# Swaps in a nanobody against hisH

The target is imidazole glycerol phosphate synthase subunit hisH from Cyanidium caldarium: MKNIGIINCGMGNLHSVSNAISNIGFNPVIINASKDLVSFACSALVLPGVGSFDLAIDRLEKKNLIEPVKLWIQEDRPFVGICLGLQLLFEGSDEGSKPGLKIFNGYVSQFKHSLVKKVPHMGWNKLYFNRFNTIDNLVPHYFHYDLQPWAYFVHSYYIEPKDCYTFNTTSLTFYGKQKIVSSISYNNILATQFHPEKSGLFGLFILKRFLSSY

The starting binder is a nanobody (VHH): EVQLVESGGGLVQAGGSLRLFCAASGFTFSDHFMAWLRQAPGKRREWVAMINTGGYTDYADSVKDRFTISRDNAKNTVSLQMNSLKPEDTAIYFCAAEVWFTGSEFYTDYWGQGTQVTVSS

Predicted complex (target, then binder):
Amino acid sequence: MKNIGIINCGMGNLHSVSNAISNIGFNPVIINASKDLVSFACSALVLPGVGSFDLAIDRLEKKNLIEPVKLWIQEDRPFVGICLGLQLLFEGSDEGSKPGLKIFNGYVSQFKHSLVKKVPHMGWNKLYFNRFNTIDNLVPHYFHYDLQPWAYFVHSYYIEPKDCYTFNTTSLTFYGKQKIVSSISYNNILATQFHPEKSGLFGLFILKRFLSSY
Amino acid sequence: EVQLVESGGGLVQAGGSLRLFCAASGFTFSDHFMAWLRQAPGKRREWVAMINTGGYTDYADSVKDRFTISRDNAKNTVSLQMNSLKPEDTAIYFCAAEVWFTGSEFYTDYWGQGTQVTVSS
């Protein structure tokens, strides 16, 4: 049974992510320090989204996890970012003043009330998929394009990539008039704005497909 | 400004062939996958053929083996060779970029005004 490291940003409910990892046949282990990566021999890392942008960065700094996470990604080892974990991969956020992990070019922006009626974007929403961008590898054929896959969202900020050639946009979502990049991939990175751990069978199959490839 | 301009439409007999062309401008053509869509009278718009940046293609079942999409990144053009045409292929054909799917619905930021193809029996 493979160990999947779940990075503890210092706050939040890791139970949903741990339960999802267990339900799909992997062993979730909590990562509180870089030594945990070695001692548990993790085959993949999950950076879940909890707390504010700046608070998450501060917590990773206090745990000395910034550079180990960057190194993990630089070594092209399997990585999953969820909600805030997607946003942290970028340069920074309107939510705060701290720099992100700067894996990708772009910024995290607040929803504009001229384009959306409610903030946060909270609830189930449709995903739009590209037929070429490895989506068939991540979306099991049970959730074929004809079935309109839905995922659970809860966020007040969204990514605005600066250079879309650095990674693949794997899904889009519309909230009001705002187009949202709802998932991305690059090498062995999968990152979603939605919460696959709270998105029913669809979310579990995405995680299982990705993690089983390693 | 992004522009997609289709040409090559016309009237053709059933069993005949026709080649559509699309000239693209206002964006970095080689970085985007391209598609052909069509809309028959009284029907919803449907996708016909797609080609990614590396030249891999995909087709709707109704046109597979009869239609061929291709691209020329040097000239910023995409074409659709249509063989063994049937009256059911009568439609306005649209060039599009970056088509995204949710079930039978799709979204694209960019598509042209279209060119009429009419297949007589």
């Amino acid at each position: 049974m493979k160990n999947i490291g779940i990075i503890n940003c210092g706050m939040g409910n890791l139970h949903s992510v741990s339960n999802a990892i267990s339900n799909i046949g992997f062993n979730p282990v909590i990562i509180n320090a870089s030594k945990d990566l070695v001692s548990f021999a993790c085959s993949a890392l999950v950076l879940p989204g909890v707390g504010s942008f700046d608070l998450a960065i501060d917590r990773l700094e206090k745990k000395n996890l910034i550079e180990p996470v960057k190194l993990w990604i630089q070594e092209d080892r399997p990585f999953v970012g969820i909600c805030l974990g997607l946003q942290l991969l970028f340069e920074g956020s309107d939510e705060g003043s701290k720099p992100g992990l700067k894996i990708f070019n772009g910024y995290v922006s607040q929803f504009k009330h001229s384009l959306v009626k409610k903030v946060p974007h909270m609830g189930w929403n449709k995903l739009y998929f590209n037929r070429f961008n490895t989506i068939d590898n991540l979306v099991p054929h049970y959730f074929h394009y004809d079935l309109q896959p839905w995922a659970y969202f809860v966020h007040s900020y969204y990514i605005e990539p600066k250079d879309c050639y650095t990674f693949n946009t794997t899904s889009l979502t519309f909230y009001g008039k705002q187009k949202i990049v709802s998932s991305i991939s690059y090498n062995n990175i999968l990152a979603t704005q939605f919460h696959p751990e709270k998105s029913g069978l669809f979310g579990l199959f995405i995680l299982k497909r990705f993690l089983s490839s390693y | 400004e992004v522009q997609l301009v289709e040409s090559g439409g016309g009237l053709v007999q059933a069993g005949g062939s026709l080649r559509l062309f699309c000239a693209a401008s206002g964006f970095t053509f080689s970085d985007h996958f391209m598609a052909w869509l069509r809309q028959a009278p009284g029907k919803r718009r449907e996708w016909v053929a797609m080609i990614n940046t590396g030249g891999y293609t995909d087709y709707a079942d109704s046109v597979k083996d009869r239609f061929t999409i291709s691209r020329d990144n040097a000239k910023n053009t995409v074409s659709l060779q249509m063989n063994s045409l049937k009256p059911e292929d009568t439609a306005i054909y649209f060039c599009a970029a970056e088509v995204w799917f949710t079930g039978s619905e799709f979204y694209t930021d960019y598509w042209g005004q279209g060119t009429q193809v009419t297949v007589s029996s």

The site on hisH takes in the strand from Lys126 to Phe129, the following loop with Asn130, Arg131 and Phe132, and further strand residues including Leu172, Phe174 and Lys179. The nanobody's CDR3 lies against the strands, while CDR1, CDR2 and framework Trp47 meet the loop.

Residues are numbered sequentially along each chain, not by an antibody scheme. Every structure and binding effect described here is computed rather than measured.

## Asp31Ser/Ser104Asp

This mutant is predicted to be neutral, so the starting design remains the running best. In CDR1, Ser31 rests against target Tyr165 as Asp31 does, suggesting that this contact needs no carboxylate. In CDR3, Ser104 only grazes target Tyr145, and Asp104 finds no lasting partner.

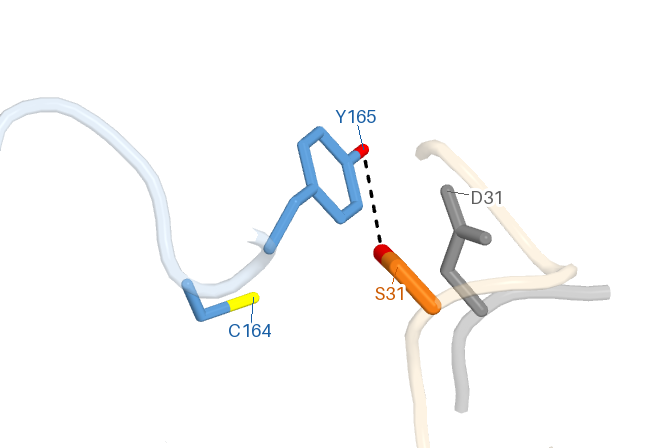
Asp31Ser near target Cys164 and Tyr165, with the old side chain in gray, the new one in orange and target residues in blue. Each close-up shows one of several predicted models, with close polar atoms joined by dashes; the discussion ignores those that don't recur across predictions.

## Asp31Ser/Glu105Asp

Predicted binding is essentially unchanged by this pair, and neither swap is kept. Ser31 again meets target Tyr165. Asp105, a methylene shorter than glutamate, loses the salt bridge from CDR3 to target Lys126, while binder Val99 gains a backbone hydrogen bond to target Asn130. Either the bridge is worth little or the other changes offset its loss.

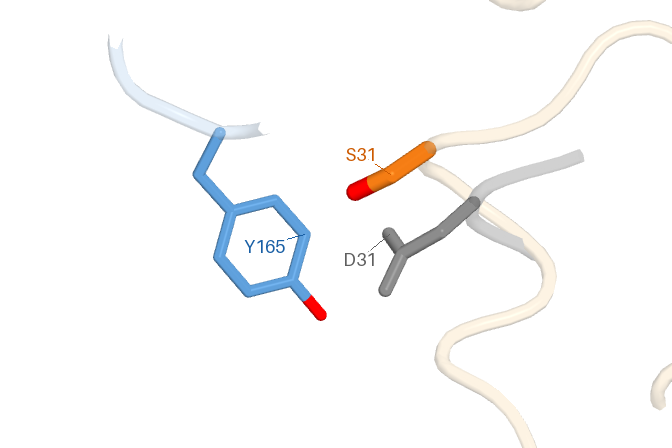
Asp31Ser beside target Tyr165.

## Tyr56Glu/Ala97Val

Together these swaps are predicted to improve binding, and the mutant becomes the running best. Position 56 in CDR2 only brushes target Phe132, as either tyrosine or glutamate. Position 97, at the base of CDR3, has no persistent target contact before or after.

Binder Asp58, already salt-bridged to target Arg131, now also nestles against it. The benefit may come indirectly from how the loops settle, but it cannot be assigned to either swap.

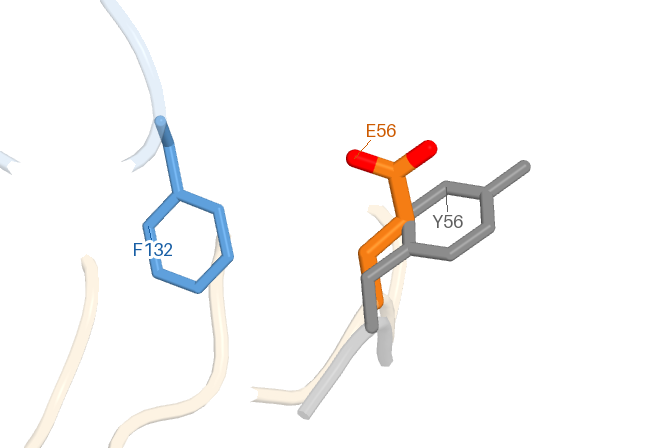
Tyr56Glu beside target Phe132.

## Ile51Phe/Phe101Val

This mutant is predicted to impair binding severely and is dropped. Position 51 in CDR2 stays at the fringe of target Phe132. In CDR3, Val101 keeps the main-chain hydrogen bond with target Phe129 and the contact with target Arg131, but does not reach target Phe143 as Phe101 does in the running best.

Elsewhere, binder Phe33 and Asp58 lose their packing against target Phe132 and Arg131, respectively, and binder Gly103 loses a main-chain hydrogen bond with target Leu147. Binder Asp61 gains a contact with target Tyr145. Removing the ring at 101 plausibly loosens the interface, though extra bulk at 51 could also be responsible.

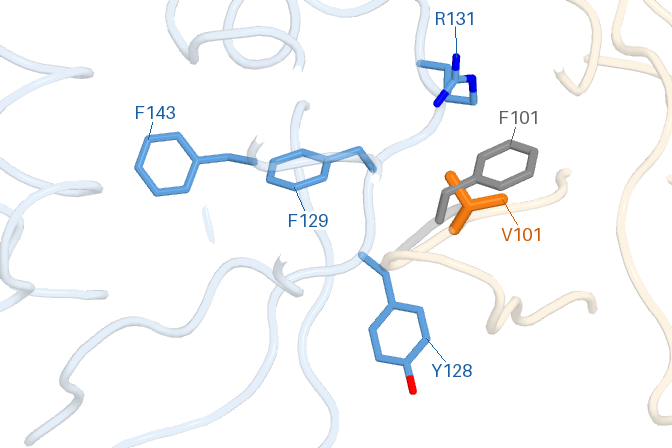
Phe101Val among target Tyr128, Phe129, Arg131 and Phe143.

## Val97Thr/Ser104Asp/Glu105Asp

These CDR3 swaps are predicted to boost binding, and all three join Glu56 in the running best. Thr97, like valine, makes no stable target contact. Asp104 gives up serine's faint touch on target Asp146, Asp105 loses the salt bridge to target Lys126, and the bond from binder Gly103 to target Leu147 disappears.

These losses do not explain the gain, but they show that a design can advance without the Lys126 bridge.

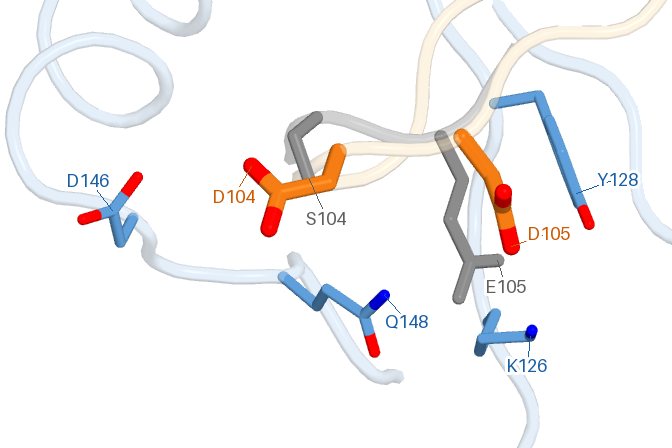
Glu105Asp and Ser104Asp with target Lys126, Tyr128, Asp146 and Gln148.

## Asp31Ser/Asp104Lys/Asp105Glu

The predicted effect of this combination is neutral, and the running best stands. Lys104 lies against target Asp146, a reasonable pairing of charges, and Glu105 restores the salt bridge to target Lys126. Ser31, however, now only skims target Tyr165. The gains and the loss may cancel, or each may be small.

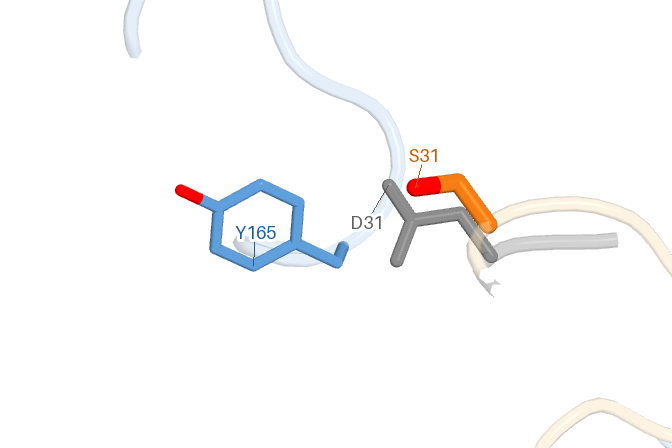
Asp31Ser with target Tyr165.

## Asp31Ser

On its own, Asp31Ser is probably inferior by the score, so Asp31 stays. Serine trades the packing against target Tyr165 for a backbone hydrogen bond to target Thr166. Binder Phe101 and Thr102 also gain backbone hydrogen bonds to target Tyr142, with Phe101 leaning on that residue. These new bonds bring no evident benefit, and aspartate against the Tyr165 ring may be the better fit in this background.

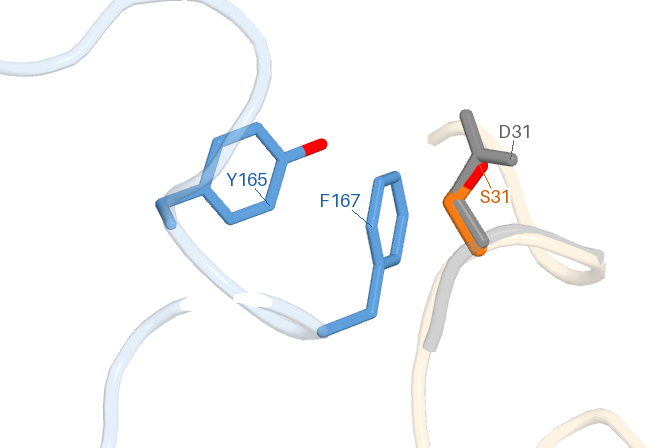
Asp31Ser near target Tyr165 and Phe167.

## Asp65Gly/Asp104Lys/Asp109Glu

This mutant is about level with the running best by the score and is not adopted. Framework position 65 has no regular target partner as either residue. Lys104 forms a main-chain hydrogen bond with target Tyr145, and binder Gly103 regains its bond with target Leu147. In CDR3, Glu109 preserves aspartate's salt bridge to target Lys179, while binder Tyr107 loses contact with that lysine.

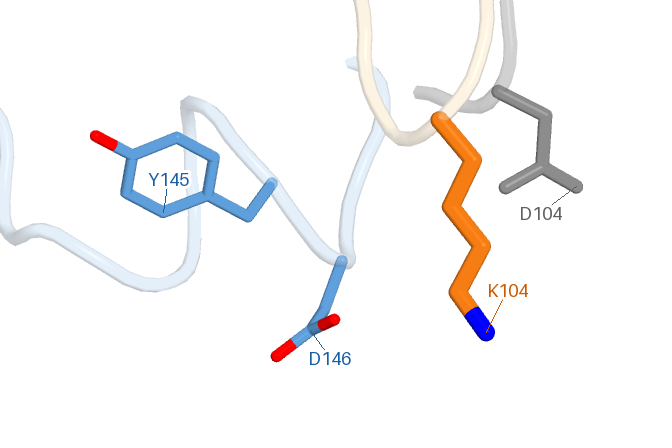
Asp104Lys beside target Tyr145 and Asp146.

## Ile51Met/Trp100Leu

The pair is predicted to be strongly deleterious and is discarded. In the running best, Ile51 hardly reaches target Phe132, whereas CDR3 Trp100 sits against target Tyr128 to Asn130 and Thr169 to Leu172. The mutant cannot be placed reliably on the target, so its contacts are unknown.

Leucine is hydrophobic but lacks the broad, flat face of an indole. That makes Trp100Leu the likelier cause, although it is not tested alone.

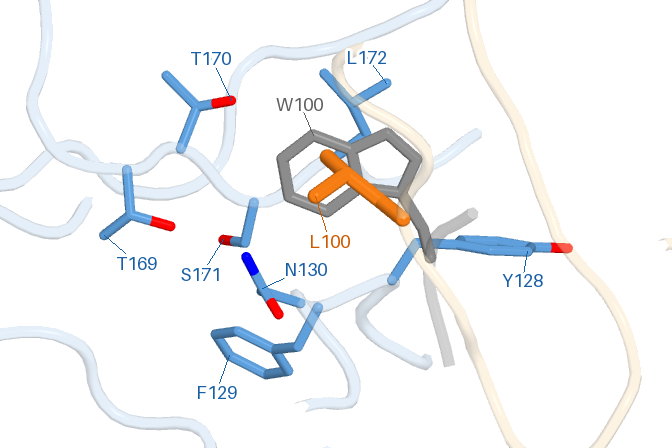
Trp100Leu with target Tyr128 to Asn130 and Thr169 to Leu172.

## Asp104Lys/Asp109Glu

These two swaps are predicted to be slightly beneficial, and both enter the running best. Where Asp104 has no partner, Lys104 settles against target Asp146, and the main-chain bond from binder Gly103 to target Leu147 returns. Glu109 holds the salt bridge to target Lys179, while binder Tyr107 again loses touch with that lysine.

The same pair is neutral alongside Asp65Gly, a small difference that the contacts do not clearly explain.

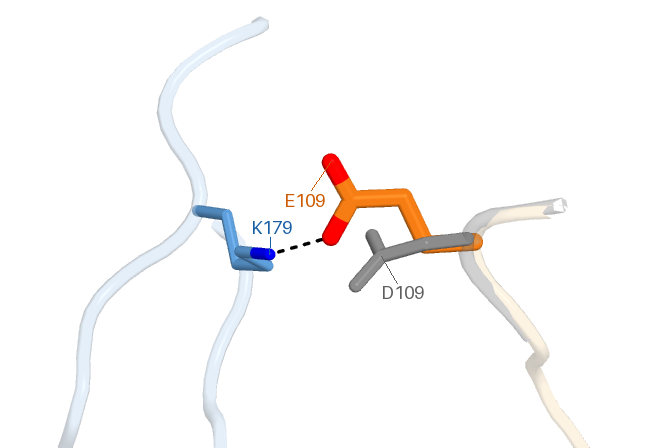
Asp109Glu beside target Lys179.

## Glu109Asp

Reverting this position is predicted to diminish binding slightly, so Glu109 is retained. Both acids form the salt bridge to target Lys179. Because the swap is isolated, it supports a modest preference for glutamate, perhaps because the longer side chain reaches the lysine with less strain.

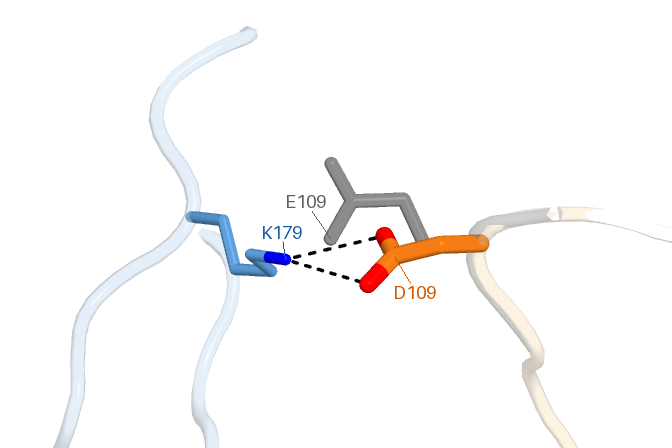
Glu109Asp beside target Lys179.

## Asp65Gly/Asp105Glu

No appreciable change in binding is predicted for this mutant, and it is set aside. Position 65 still makes no lasting target contact. Glu105 recovers the salt bridge to target Lys126, and binder Trp100 picks up target Thr170. Once more the bridge comes without a net gain, possibly because pairing the charges barely repays the cost of removing their water.

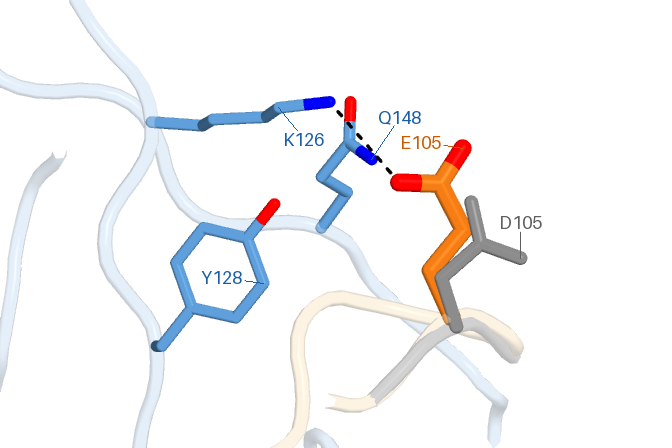
Asp105Glu with target Lys126, Tyr128 and Gln148.

## Trp100Leu/Gly103Tyr

By the score this mutant is far inferior, and the running best is unchanged. Before the swaps, Trp100 spans the target strands and Gly103 bonds to the main chain of target Leu147. Afterwards, no dependable binding pose emerges.

Both mutants carrying Leu100 end this way, which points to the missing indole. Tyrosine at 103 could add to the damage by crowding the loop or restricting a backbone shape that glycine allows.

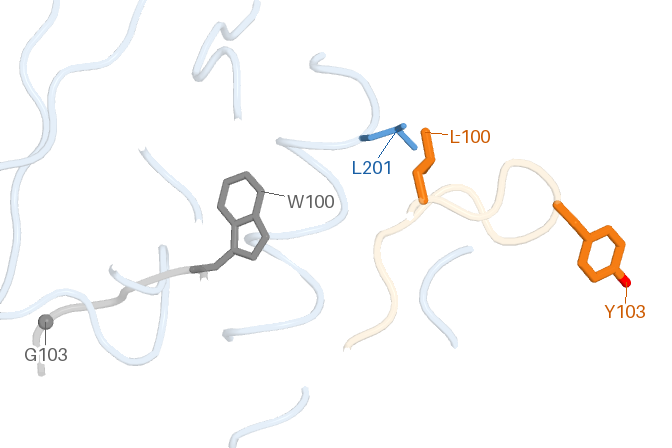
Trp100Leu and Gly103Tyr near target Leu201, with the old binder overlaid on the new pose.

## Thr57Leu

This CDR2 swap is predicted to impair binding and is not kept. Threonine and leucine both make only glancing contact with target Phe132. Farther away, binder Thr53 gains a contact with target Phe167, while binder Asp31 loses its contact with target Tyr165. The larger, nonpolar side chain may shift how CDR2 and CDR1 sit, since its own contacts offer no explanation.

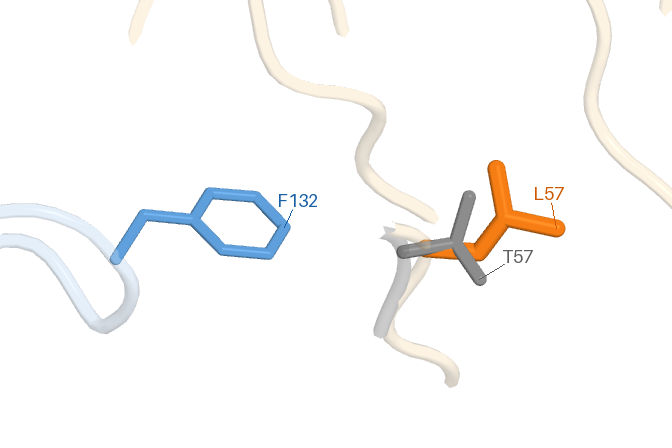
Thr57Leu beside target Phe132.

## Tyr56Glu/Ala97Thr/Ser104Lys/Glu105Asp/Asp109Glu

The overall best design carries these five swaps relative to the start: EVQLVESGGGLVQAGGSLRLFCAASGFTFSDHFMAWLRQAPGKRREWVAMINTGGETDYADSVKDRFTISRDNAKNTVSLQMNSLKPEDTAIYFCATEVWFTGKDFYTEYWGQGTQVTVSS

It is far superior to the starting design by the score, and its interface is predicted with moderate confidence.

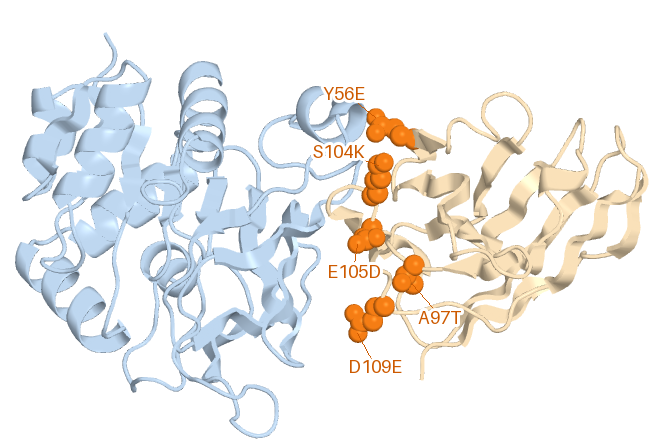
The final complex, with the target in pale blue, the binder in pale orange and side chains that differ from the start as orange spheres.

## What hisH wants from a binder

The predictions favor an aromatic CDR3 core. Trp100 spans the target strands around Tyr128 and Leu172, Phe101 meets target Arg131 and Phe143, and Tyr107 lies against target Tyr128, Leu172 and Phe174. Hydrogen bonds from binder Phe101, Thr102 and Gly103 tie the loop to the target backbone. Binder Phe33, Trp47, Met50, Asn52 and Asp58 surround target Arg131 and Phe132, with Asp58 supplying a salt bridge, though these positions, like 102 and 107, are never varied.

At the edges, the predictions favor an acid at 109 for target Lys179, with glutamate slightly ahead, and probably aspartate at 31 against target Tyr165. Lysine at 104 is accommodated beside target Asp146, while a salt bridge to target Lys126 appears optional. Glu56 and Thr97 arrive in beneficial combinations despite little or no target contact, so their individual worth is unknown.

The changes to avoid are leucine at 57 and, above all, smaller aliphatic side chains at 100 or 101, which feature in every large predicted loss, although always alongside another swap.